Editing a minibinder against an AsnC family regulator

The target is an AsnC family transcriptional regulator from Roseobacteraceae, possibly just one domain of it.

Target sequence: MLDDIDRRILRQFQAEPSLSVSELADRARVTPAMCWRRLEKMESNGVILGQEAIIDWAALGYAVEVSLRFTLEKAEPRAFDEFLAEARKVPEVLEIQTFLGRVDVRLSVIAKDLAHYQSLYRDRILTLPHVADIEALMHIARIKSDKVLPV

Starting binder: GKKKGEIEIFLVMKYNKKLKRLTARVFKLEDDDDDDDEDLDELLEEFQEELDRIEEEHLRSDPIDAFDAYMDAFKEFYKEFLRRFQ

Predicted starting complex, target first:
């Protein structure tokens, strides 16, 4: 189980993962040596799984983002496993979430443009196994409707 | 949470495999109930009417033909949207 020192370190680490060990230790009120050992232990035993970068996909030329929500035909016991296996093969799928309820799986999908999305939908999405329903949600615009504009 | 005065516009497409049917709807989500943009509402209504027409024309068609028609309509709508509201 995590103790108080571990929790203090994690709290600060999660808030600012880019802190040096020295800075993290100071904020967690422990020595740098203790901070290092606790981080190493938490990484080795799977409490800390890793870090990831948050990337602006539009800056990389992906202008289209779609949320796809699937309901699967569940007559087959392995429907989820087979669907997930095929979905993982699609490079444009950034995230897969599974649910209990009316929606079974959600995919986050990116594409460079609408033509790319059209071909992806036709060739890769509609061909996924065990699909009963798909709901595609595309965010078109976010508009600030202020009456006063800065000049 | 959404900020006051923010409008979000979504295109939602629903595919049912058993019925071989694809439908499309446009939605506006506002955080301010008294925010009333008649020009935007008219454009969205025109777009939805076109989506409804496409749905009726493709009731017996392959869903991929309907999908292509919805995407063509969306491209024309988006071009006009940018012209009016960019």
């Amino acid at each position: 189980m995590l103790d108080d020192i571990d929790r203090r370190i994690l709290r600060q680490f999660q808030a600012e993962p880019s802190l040096s060990v020295s800075e993290l230790a100071d904020r967690a009120r422990v020595t740098p040596a203790m901070c290092w050992r606790r981080l190493e232990k938490m990484e080795s035993n799977g409490v800390i799984l890793g870090q990831e970068a948050i990337i602006d996909w539009a800056a990389l030329g992906y202008a289209v983002e779609v949320s796809l929500r699937f309901t699967l035909e569940k007559a087959e016991p392995r429907a989820f496993d087979e669907f997930l296996a095929e979905a993982r093969k699609v490079p444009e799928v950034l995230e897969i979430q599974t649910f209990l309820g009316r929606v079974d799986v959600r995919l986050s999908v990116i594409a460079k443009d609408l033509a790319h999305y059209q071909s992806l939908y036709r060739d890769r999405i509609l061909t996924l196994p065990h699909v009963a329903d798909i709901e595609a949600l595309m965010h078109i615009a976010r508009i600030k409707s202020d009456k006063v504009l800065p000049v | 949470g959404k900020k006051k005065g923010e409008i979000e516009i979504f295109l939602v497409m629903k595919y049912n495999k058993k019925l071989k049917r694809l439908t499309a709807r446009v939605f506006k989500l506002e955080d301010d109930d008294d925010d009333d943009d008649e020009d935007l509402d008219e454009l969205l209504e025109e777009f939805q009417e076109e989506l409804d027409r496409i749905e009726e024309e493709h009731l017996r068609s392959d869903p991929i033909d309907a999908f292509d028609a919805y995407m063509d309509a969306f491209k024309e709508f988006y071009k006009e949207f940018l012209r009016r509201f960019q």

Every structure and binding effect here is a computed estimate, and none has been measured.

Round 1. I7→Y + N16→T + K17→Y + I64→E is predicted to be strongly deleterious. Y17 gains contacts around target L126, V131 and I134, E64 forms a salt bridge with target R122, and T16 keeps the hydrogen bond to target D133. However, Y7 loses the backbone bond to target I143, and nearby G5 and E6 let go too. Peeling at this end of the binder's first strand may outweigh the gains.

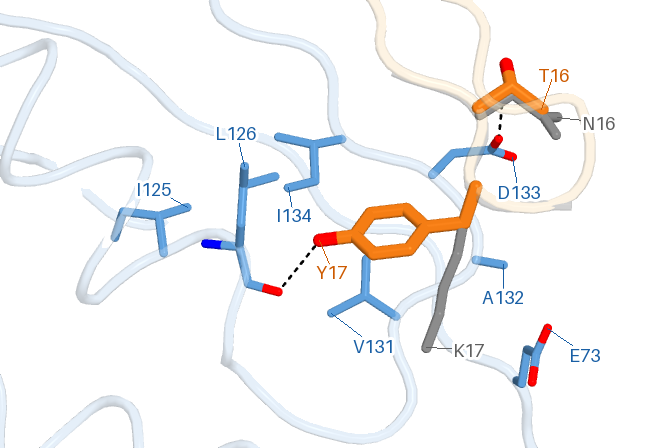
K17→Y and N16→T near target L126, V131, A132 and D133, with old side chains in gray, new ones in orange and target residues in blue. Only one of the repeated predictions is pictured each time, with dashes for its possible hydrogen bonds; the text goes by what most predictions agree on, which may be fewer bonds.

Round 2. E8→V + D35→W gives a much poorer predicted binder, with no reliable docking arrangement. Valine cannot replace E8's hydrogen bond to target H139 or its salt bridge to target R142, and tryptophan puts a bulky ring where D35 bonds to target S145. Either could be responsible.

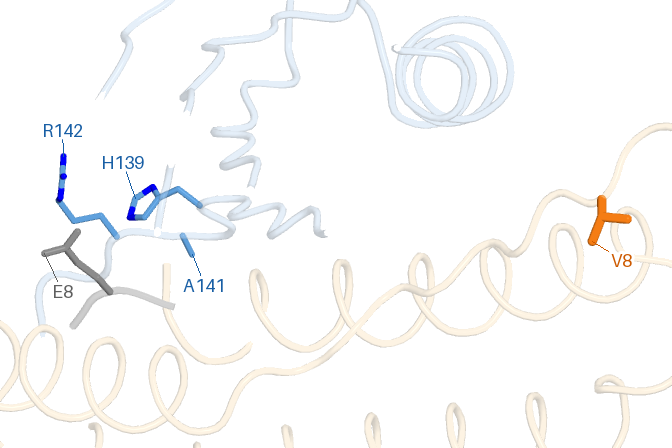
E8→V laid onto the parent's pose, beside target H139 and R142.

Round 3. E8→A + L11→I + F67→I + F74→W is computed to be highly unfavorable. A8 gives up the polar links to target H139 and R142, while I11 and W74 both lose touch with target I140. On the binder's second helix, I67 reaches only target Y121, where phenylalanine also covers Y117 and Q118. Both strand and helix seem to fit less well.

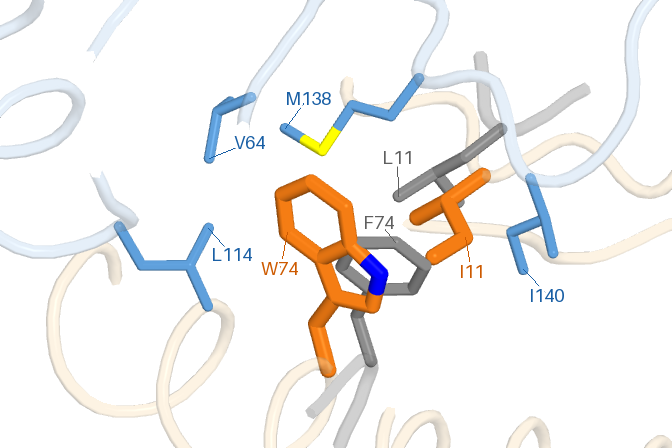
L11→I and F74→W with target L114, M138 and I140.

Round 4. K14→L + Y78→D is predicted to be neutral, so the parent sequence stays. L14 still rests against target E135 without the salt bridge, and D78 drops tyrosine's contact with target I140. Either these interactions matter little, or new packing elsewhere, such as binder L40 against target I143, compensates.

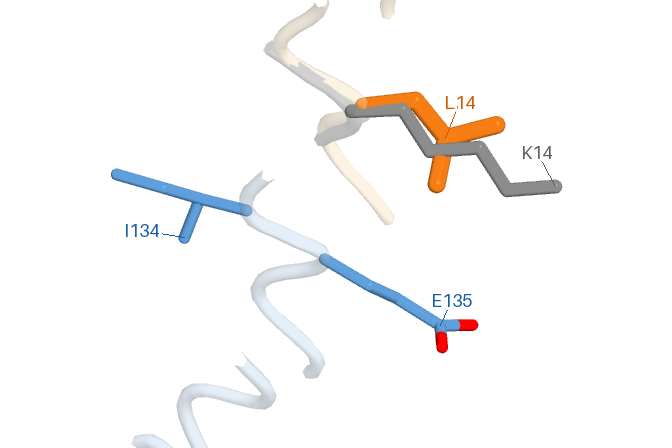
K14→L beside target I134 and E135.

Round 5. I7→L + E8→H + F67→W + F74→V makes a far poorer predicted binder that cannot be placed with confidence. The edits remove the acid facing target R142, enlarge the ring against target Y117 and Y121, and shrink the side chain on target L114, M138 and I140. Their effects cannot be separated.

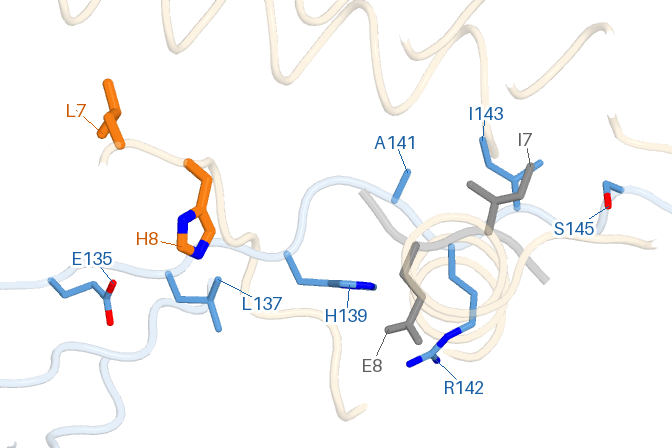
I7→L and E8→H overlaid on the parent's pose, near target H139, R142 and I143.

Round 6. For F10→M + L11→V + Y15→L + I64→L, the computed effect is strongly unfavorable, and the binding geometry becomes uncertain. All the replacements are hydrophobic, but the strand loses the rings that cover target L137 and H139 (F10) and target L126 and I134 (Y15). Shape may matter as well as hydrophobicity.

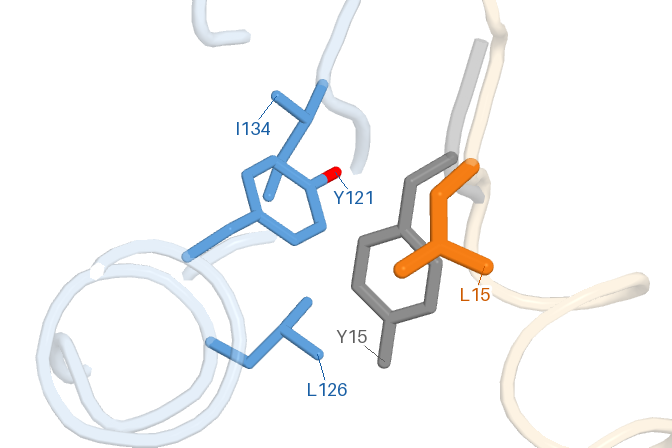
Y15→L with target Y121, L126 and I134.

Round 7. D35→V + P63→L + I64→V + F74→L is predicted to be severely deleterious, again without a trustworthy complex. V35 cannot make the side-chain hydrogen bond to target S145, and positions 64 and 74 offer less surface. Binder P63 has no lasting target contact, though replacing it could alter the start of the second helix.

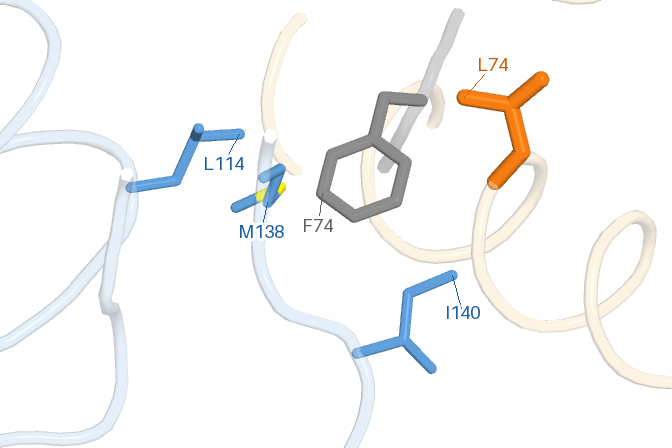
F74→L with target L114, M138 and I140.

Round 8. E8→D + F81→L is computed to be favorable and becomes the parent sequence. The shorter acid keeps its bonds to target H139 and R142 and now also nestles against H139. L81 retains target I143 but leaves A141, and binder L40 joins it on I143. Closer fit at either site could explain the gain, despite binder Y78 slipping off target I140.

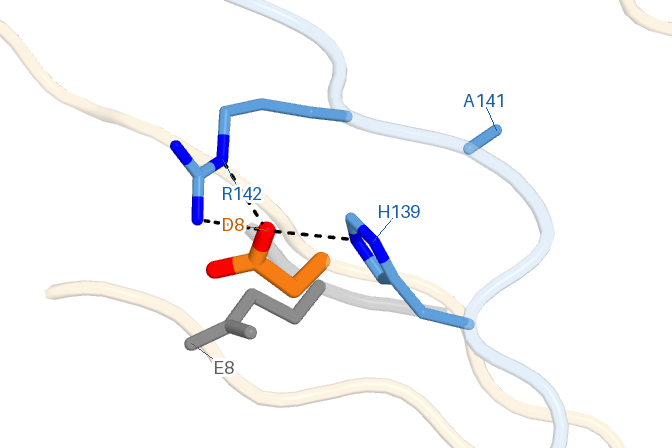
E8→D beside target H139, A141 and R142.

Round 9. V12→L + K17→V yields a much poorer predicted binder with no dependable placement. In the parent sequence, V12 lies against target E135 and K17 forms a salt bridge with target E73. The edits remove that positive charge and swap a strand-favoring valine for leucine, and either might weaken the pairing.

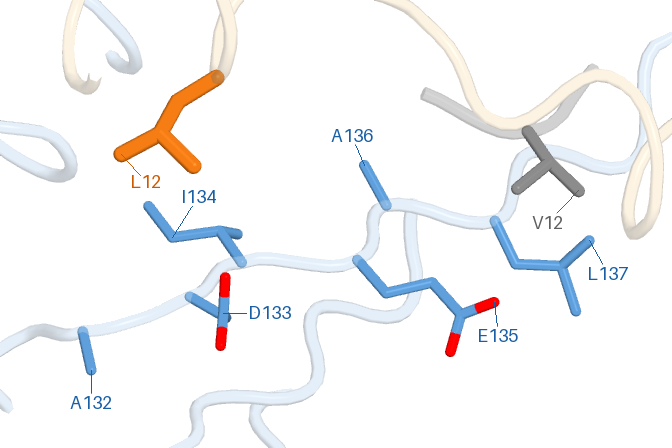
V12→L laid onto the parent's pose, along target residues A132 to L137.

Round 10. Conservative as it looks, F10→Y + V12→I is predicted to be strongly deleterious, and the docking is unresolved. It adds only a hydroxyl near target L137 and H139 and a methyl near target E135. This face of the strand may have little spare room, but the contacts cannot confirm it.

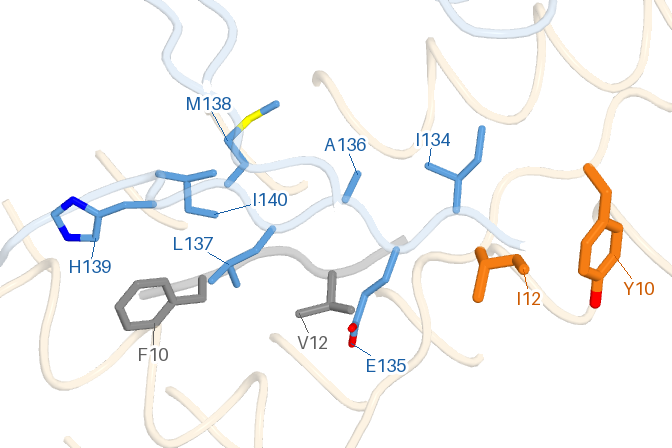
F10→Y and V12→I overlaid on the parent's pose, opposite target E135, L137 and H139.

Round 11. K17→W + L81→I is computed to be very unfavorable. W17 spreads over target L126, V131 and I134 but forfeits the salt bridge to target E73, while I81 still touches target I143. The contacts do not readily explain so large a drop. As in round 1, extra aromatic contact at 17 is no guarantee of improvement.

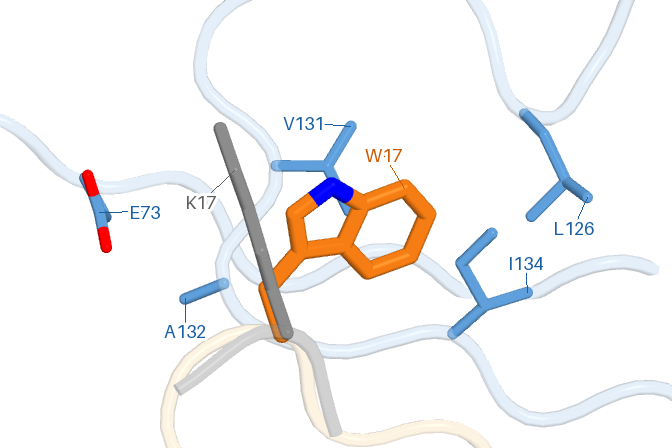
K17→W among target E73, L126, V131 and I134.

Round 12. I9→E + L11→F is a far poorer predicted binder. E9 puts a charge against hydrophobic target I140 and loses the backbone bond to target A141, while F11 shifts from I140 to target M138. Binder G5 and I7 also lose their backbone bonds, suggesting that the strand unzips when this patch fits badly.

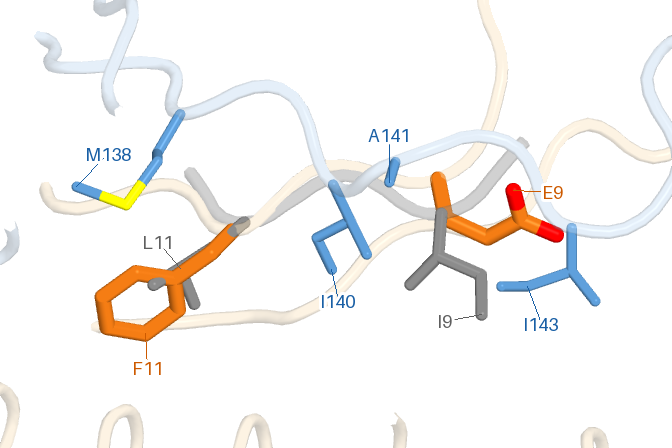
I9→E and L11→F with target M138, I140 and A141.

Round 13. F10→L + L81→F is predicted to be deleterious. L10 keeps target H139 but no longer reaches target L137, which binder F27 also leaves. The restored F81 finds no lasting contact, and binder L40 comes off target I143. Thinner packing at both sites is the likely cost.

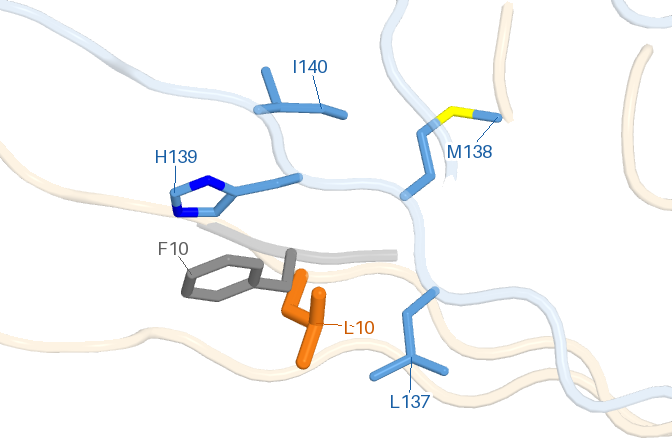
F10→L beside target L137 and H139.

Round 14. I9→V + L11→V + D37→N + F74→L is predicted to be beneficial and is carried forward as the parent sequence. Both valines preserve the backbone pairing, with V11 still against target I140, and L74 keeps phenylalanine's partners, target L114, M138 and I140. Unlike D37, N37 engages the target, bonding to the K144 backbone and touching D146, perhaps helped by losing a like charge. No edit can take sole credit, but L11→V and F74→L, seen in rounds 6 and 7, are evidently tolerated in this combination.

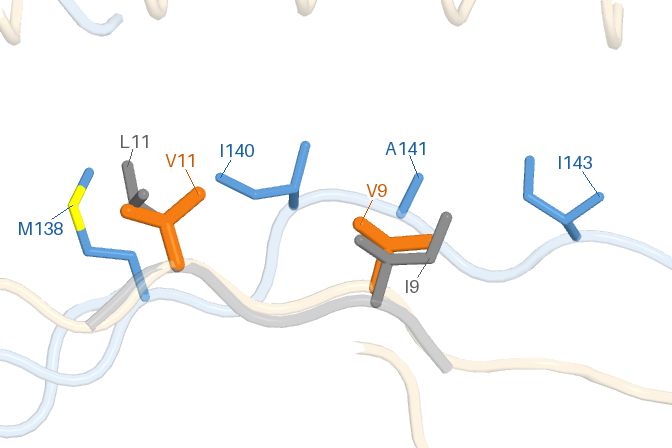
I9→V and L11→V with target M138, I140 and A141.

Round 15. The computed effect of Y15→V + E30→P is unfavorable. V15 keeps the backbone bond to target I134 but loses the ring's packing against it and target L126, a plausible cause. Position 30 stays clear of the target before and after, though binder N37 loses its bond to target K144.

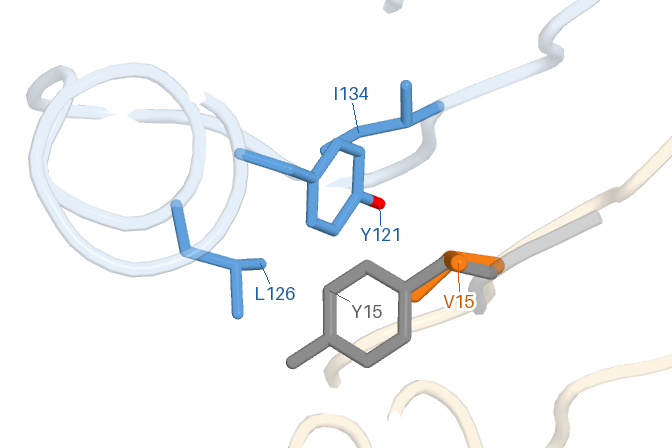
Y15→V with target Y121, L126 and I134.

Round 16. K4→P + E6→T + V9→T + K14→E produces a much poorer predicted binder. T6 loses the salt bridge to target R142, and E14 brings a negative charge close to target D133, so electrostatics probably contribute. T9 keeps its backbone bonds and P4 gives up only a glancing contact, but binder G5 and N37 lose their hydrogen bonds to the target.

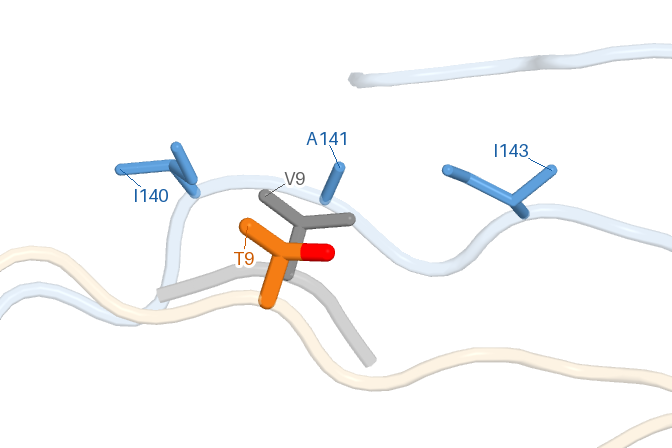
V9→T with target I140, A141 and I143.

Round 17. K4→S + E30→P is predicted to be neutral, leaving the parent sequence in place. K4 only grazes target L149, and neither S4 nor P30 holds on to the target. N37's bond to target K144 disappears here too, so that bond may be dispensable, and Y15→V becomes the likelier cause in round 15.

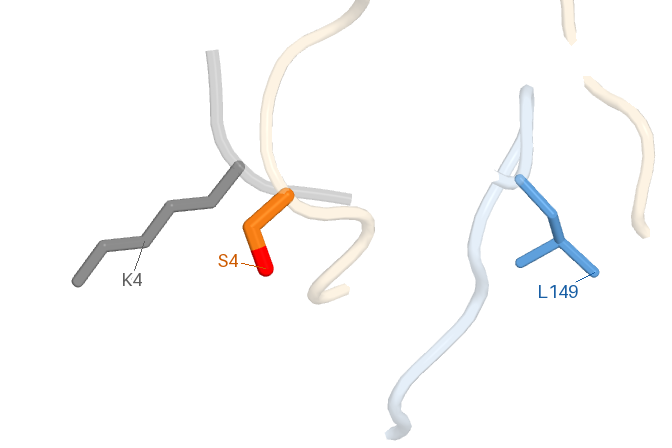
K4→S near target L149.

Round 18. D8→L + K14→V + Y15→R + D36→E is computed to be unfavorable. V14 and R15 retain their predecessors' contacts. L8, however, merely leans on target R142, losing the salt bridge and the bond to target H139, and E36 loses the backbone bond to target D146. These polar losses probably outweigh the extra packing by the second helix.

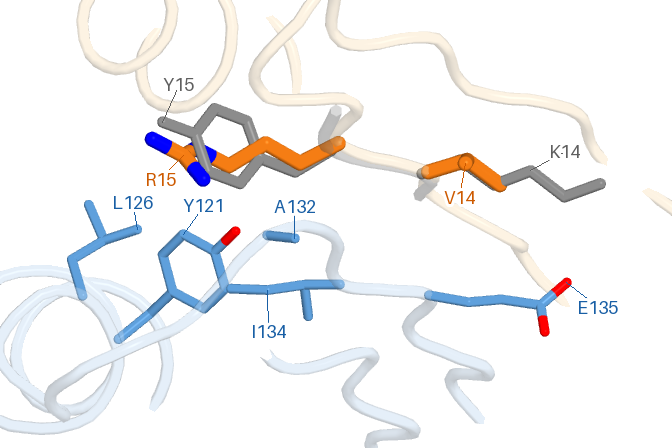
Y15→R and K14→V with target L126, I134 and E135.

The best design comes from round 14 and carries E8→D + I9→V + L11→V + D37→N + F74→L + F81→L. It is a far better predicted binder than the start, with a confidently modelled interface.

Final binder: GKKKGEIDVFVVMKYNKKLKRLTARVFKLEDDDDDDNEDLDELLEEFQEELDRIEEEHLRSDPIDAFDAYMDALKEFYKELLRRFQ

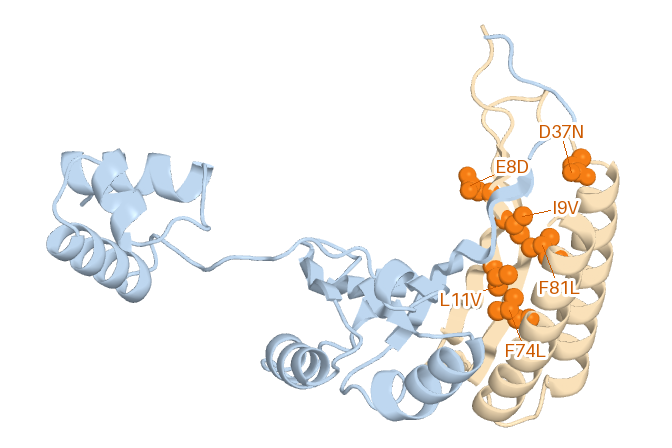
The final complex, with the target in pale blue, the binder in pale orange and side chains that differ from the start as orange spheres.

The predictions favor a binder whose residues 5 to 17 pair backbone to backbone along target A132 to S145. That strand does best with acids at 6 and 8 facing target R142, compact hydrophobic residues at 9 and 11 by target I140, phenylalanine at 10 over target L137 and H139, valine at 12, tyrosine at 15 against target L126 and I134, and lysine at 17.

On the second helix, the favored design has F67, M71 and L74 covering the target surface around L114, Y117, Y121 and M138, D68 paired with target R122, and L81 joining binder L40 on target I143. A polar loop at binder 34 to 37 follows target K144 to K147. Binder positions 4 and 30 look tolerant, as does leucine at 14.

The changes to avoid, by these predictions, are removing the acid at 8, placing charge or larger rings against target I140, putting an acid at 14 near target D133, and loosening the strand's backbone pairing. Because every round combines edits, each single-position preference remains an inference.